Q: The target is a flavodoxin-like domain-containing protein from a Bacillota bacterium.

Target sequence: MRVLIMHSSEGKTTDLAQALQRSFEKEGSRTDLVSASASGSTPVSSAPYDLVCLVSSFSGLFKPKVPVEIDSILKRCTRLEGKKGAAFVPAKMGSTKALKVLMGLMEKQGVIVDYFSTLGSEADTQTAAKRLARSAR

Starting nanobody, numbered sequentially: DVQLVESGGGLVQPGGSLRLSCAASESNFSKYNMAWYRQGPGEQRELVAVIWANGETWYADSVKGRFTISRDNAKNMVYLLMSNLRPEDTAVYYCNRDKYEPWGQGTQVTVSS

A: All structures and binding effects here are computational predictions, not experimental measurements.

Q: The first step is K to L at binder position 99, in CDR3. The lysine hydrogen-bonds to target T118 and forms a salt bridge with D124. What happens?

A: The change is predicted to diminish binding sharply, leaving no reliable pose. In this sequence, the loop probably depends on those polar contacts, which leucine cannot make.

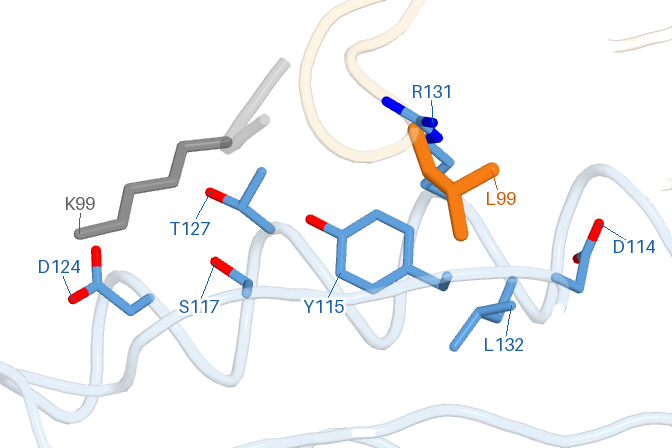
K to L at 99, overlaid on the parent pose near target D124 and R131, with the old side chain gray, the new orange and target residues blue. These views use one predicted model apiece and draw its polar contacts as dashes; the description keeps to bonds found in a majority of the models.

Q: Next is D to N at position 98, also in CDR3. The aspartate only grazes target F116 and S117.

A: It comes out ahead in the prediction and becomes the parent sequence. Asparagine rests against target Y115 and F116, hydrogen-bonds to the F116 backbone, and bonds to R131 through its own backbone. Binder K99 gives up target T118 and gains a salt bridge with D114. A neutral amide, able to donate hydrogen bonds, probably suits this strand better than an acid.

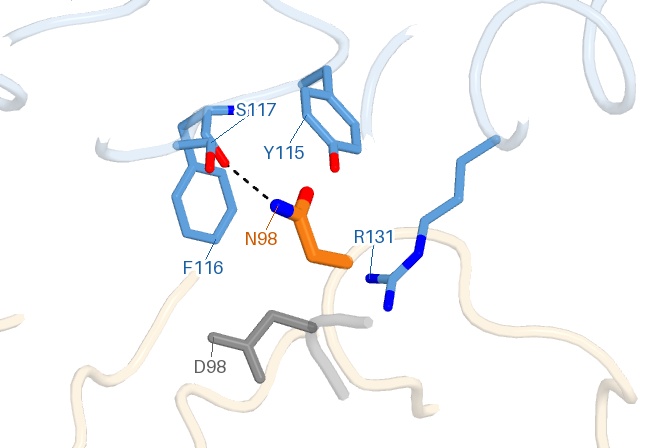
D to N at 98, with the old binder overlaid on the new pose, beside target Y115, F116 and R131.

Q: What about N to M at 98, replacing the amide that contacts target Y115 and F116?

A: That is expected to hurt badly, and no dependable pose emerges. Methionine offers packing but cannot donate a side-chain hydrogen bond, which may be the problem.

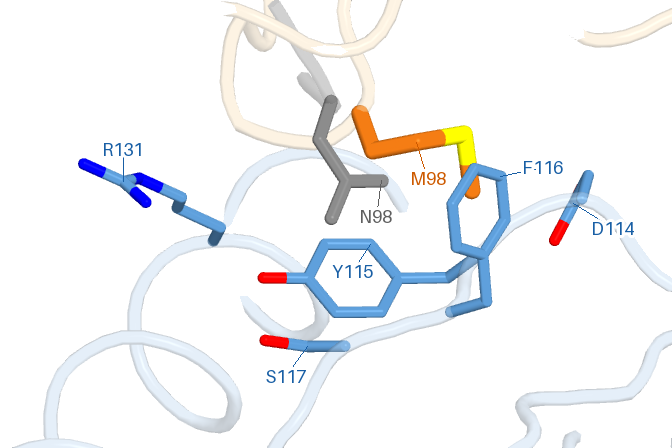
N to M at 98, near target Y115, F116 and R131.

Q: And Y to Q at position 100, where the CDR3 tyrosine lies against target R131?

A: This is predicted to be beneficial and is carried forward. Glutamine still lies against R131, although binder E101 loses its salt bridge with target R134. The contacts don't explain the gain; a slimmer polar side chain may simply fit better.

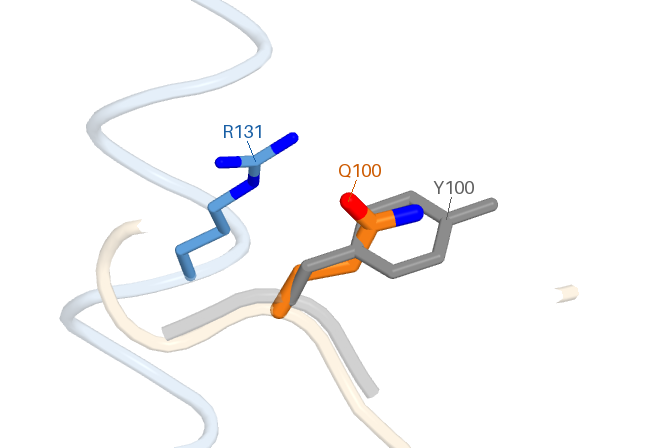
Y to Q at 100, beside target R131.

Q: In CDR2, the change is W to Q at position 52. The tryptophan covers target T96, L99, K100, M103 and F116.

A: It comes out far behind in the prediction, with no trustworthy pose. The broad ring spans a largely nonpolar patch between helix and strand, which glutamine is probably too small and polar to cover.

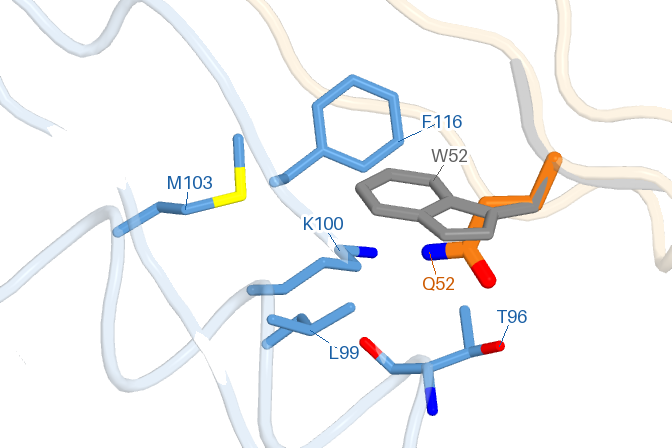
W to Q at 52, overlaid on the parent pose near target L99, M103 and F116.

Q: How does R to Y at position 97 fare? This CDR3 arginine bonds to target R131 through its backbone, with the two positive charges close together.

A: The change is predicted to be strongly deleterious. Tyrosine touches target F116 instead of R131, and binder L47 loses contact with target D114. Any relief from charge repulsion seems outweighed by a shift in how the loop sits.

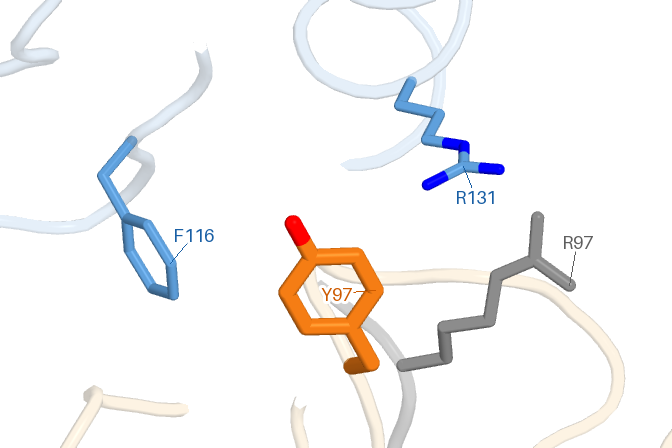
R to Y at 97, near target F116 and R131.

Q: Then comes N to A at 98, where asparagine contacts target Y115, F116 and R131.

A: Alanine is expected to hurt considerably. It keeps the Y115 contact and the backbone bond to R131 but loses both packing and hydrogen bonding with F116. That suggests the amide's hold on the strand matters.

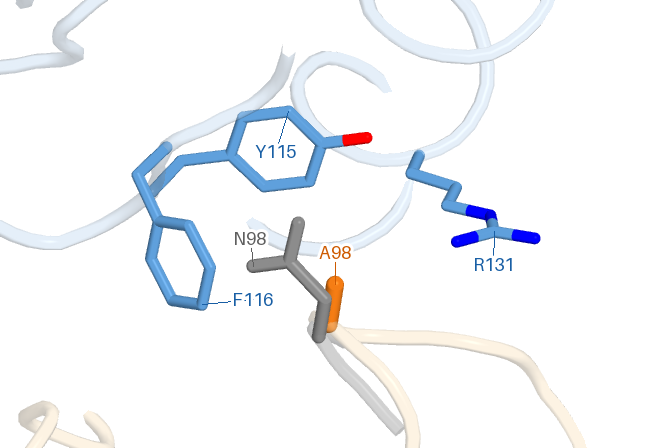
N to A at 98, beside target Y115, F116 and R131.

Q: What about E to W at position 101? The CDR3 glutamate lies against target R134.

A: It is predicted to diminish binding greatly. Tryptophan finds no stable contact, binder R97 loses its bond to target R131, and binder L47 leaves target D114. A bulky ring may unsettle the loop where an acid complements the nearby arginines.

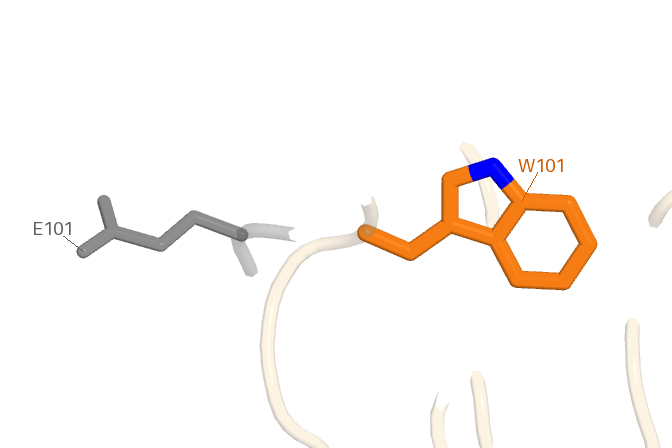
E to W at 101, with the old binder overlaid on the new pose and no target residue close enough to draw.

Q: Next is W to V at 52, replacing the ring that spans target T96, L99, K100, M103 and F116.

A: Valine comes out far behind in the prediction and yields no reliable pose. Taken with glutamine, this suggests that the site needs a broad surface as well as nonpolar character.

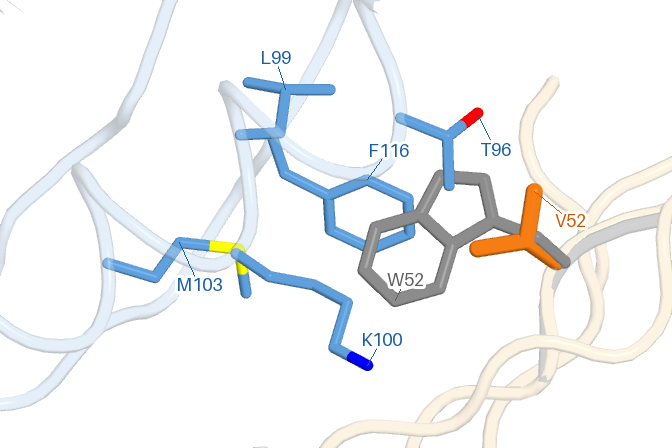
W to V at 52, overlaid on the parent pose near target L99, M103 and F116.

Q: And N to Q at 98, lengthening the side chain that hydrogen-bonds to the backbone of target F116?

A: This is predicted to be deleterious, though less so than alanine or methionine. Glutamine makes the same contacts as asparagine, but binder W52 loses target L99 and M103. The extra carbon may nudge the nanobody enough to loosen CDR2.

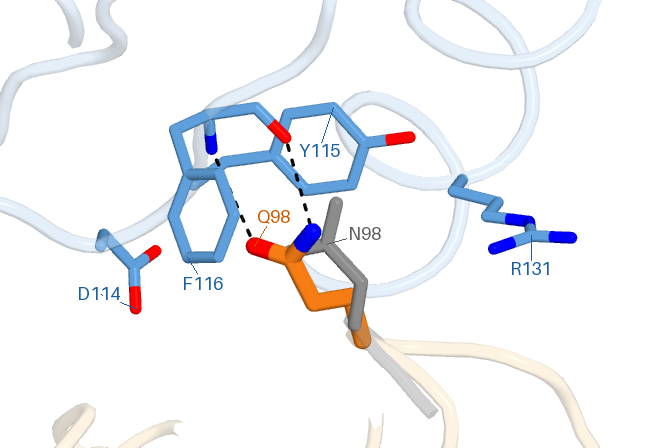
N to Q at 98, beside target Y115, F116 and R131.

Q: How about N to Y at 98, putting a ring where the amide meets target Y115 and F116?

A: Tyrosine is expected to hurt severely, and the complex has no convincing pose. The ring probably cannot reproduce the short amide's fit against the strand.

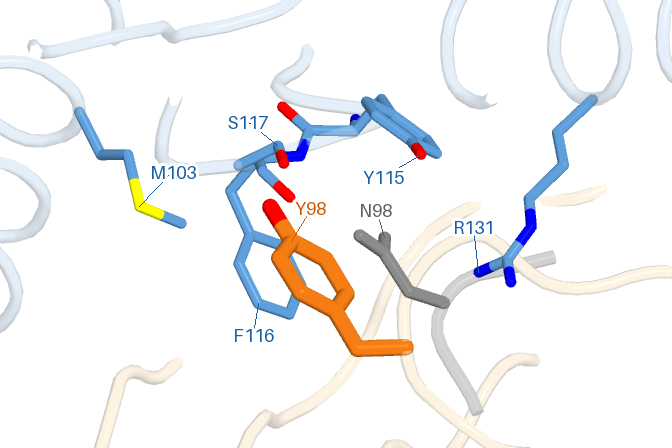
N to Y at 98, overlaid on the parent pose near target Y115, F116 and R131.

Q: The next step is R to I at 97, where the arginine's backbone bonds to target R131.

A: In the prediction it comes out well behind. Isoleucine keeps that bond and removes the charge repulsion, so the contacts don't explain the large drop.

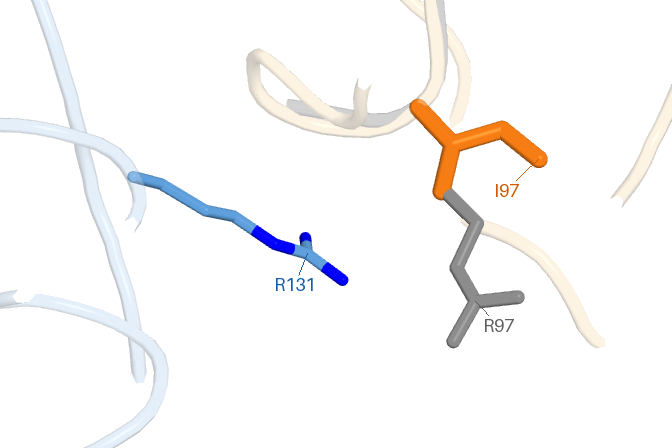
R to I at 97, beside target R131.

Q: What of R to T at 97, a small polar replacement for that arginine next to target R131?

A: A large loss of binding is predicted. Threonine holds no lasting contact, while binder K99 picks up a backbone bond to target R131 and binder Q100 reaches target D114 and Y115. This rearrangement suggests that arginine helps shape CDR3.

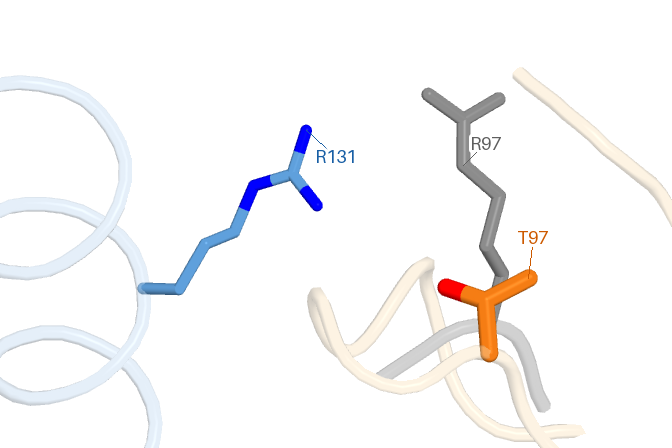
R to T at 97, near target R131.

Q: In CDR2, the change is W to Y at position 58. The tryptophan rests on target M103, E107 and V113.

A: It is predicted to be highly deleterious. Tyrosine keeps M103 and hydrogen-bonds to E107 but no longer reaches V113. Binder L47, W52 and K64 also lose contacts. The larger ring probably helps seat this whole face.

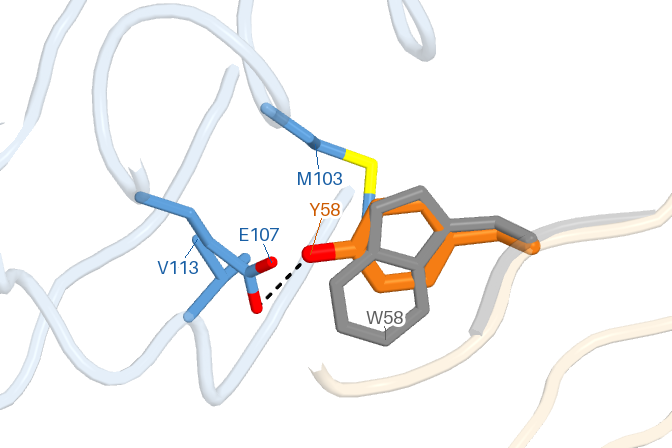
W to Y at 58, beside target M103, E107 and V113.

Q: Now take K to L at 99 in the current parent sequence. Here the lysine lies against target D114, Y115, L132 and S135, with a salt bridge to D114 and a hydrogen bond to S135.

A: The change is predicted to boost binding and joins the parent sequence. Leucine nestles against D114, Y115 and L132, and binder Y37 gains a hydrogen bond to the target D114 backbone. The same change came out far behind in the first step. Since the changes at 98 and 100, this position has partly nonpolar neighbors, which probably suit leucine.

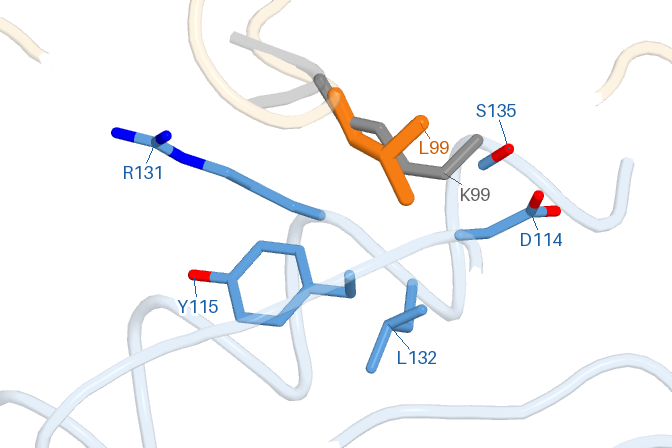
K to L at 99, beside target D114, Y115 and L132.

Q: What about Q to W at 100? In this parent sequence, the glutamine both touches and hydrogen-bonds to target R131.

A: That is expected to hurt a great deal. Tryptophan still touches R131 but loses the hydrogen bond, and binder L47, W52 and W58 each lose a contact. As the comparison with tyrosine also suggests, a flexible amide seems to fit better than a ring.

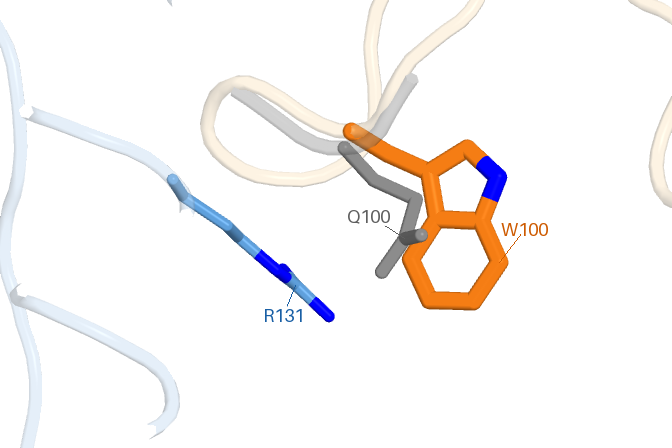
Q to W at 100, beside target R131.

Q: And N to W at 98, in place of the asparagine contacting target Y115, F116 and R131?

A: It comes out far behind in the prediction. The nanobody adopts a different pose, with the tryptophan against target P48 and Y49 and hydrogen-bonded to Y49. The ring is probably too large for the original site.

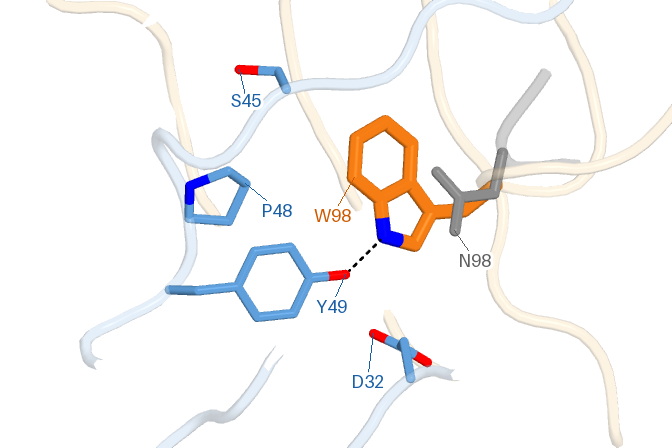
N to W at 98, with the old binder overlaid on the new pose, near target P48 and Y49.

Q: Which design is best overall?

A: The one combining D to N at 98, K to L at 99 and Y to Q at 100. It comes out far ahead of the start in the prediction, with a confidently modelled interface.

Final sequence: DVQLVESGGGLVQPGGSLRLSCAASESNFSKYNMAWYRQGPGEQRELVAVIWANGETWYADSVKGRFTISRDNAKNMVYLLMSNLRPEDTAVYYCNRNLQEPWGQGTQVTVSS

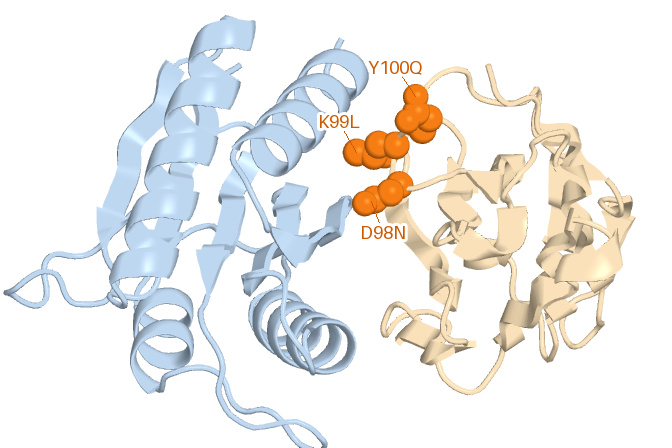
The final complex, with the target pale blue, the binder pale orange and the changed side chains as orange spheres.

Q: What does this target want from a binder?

A: The predictions favor broad tryptophan rings in CDR2: binder W52 over target T96, L99, K100 and F116, and binder W58 over target M103 and E107. Binder E56 adds salt bridges to target K97 and K100, though it is never varied.

In CDR3, they favor a short neutral amide, N98, hydrogen-bonding to the target F116 backbone, and a slim polar Q100 against target R131. With those in place, leucine at binder 99 suits target Y115 and L132. They also favor keeping binder R97, despite its charge near target R131, and binder E101 beside target R134.

They disfavor shrinking either CDR2 tryptophan, lengthening or trimming the amide at 98, and placing aromatic rings at binder 97, 98, 100 or 101.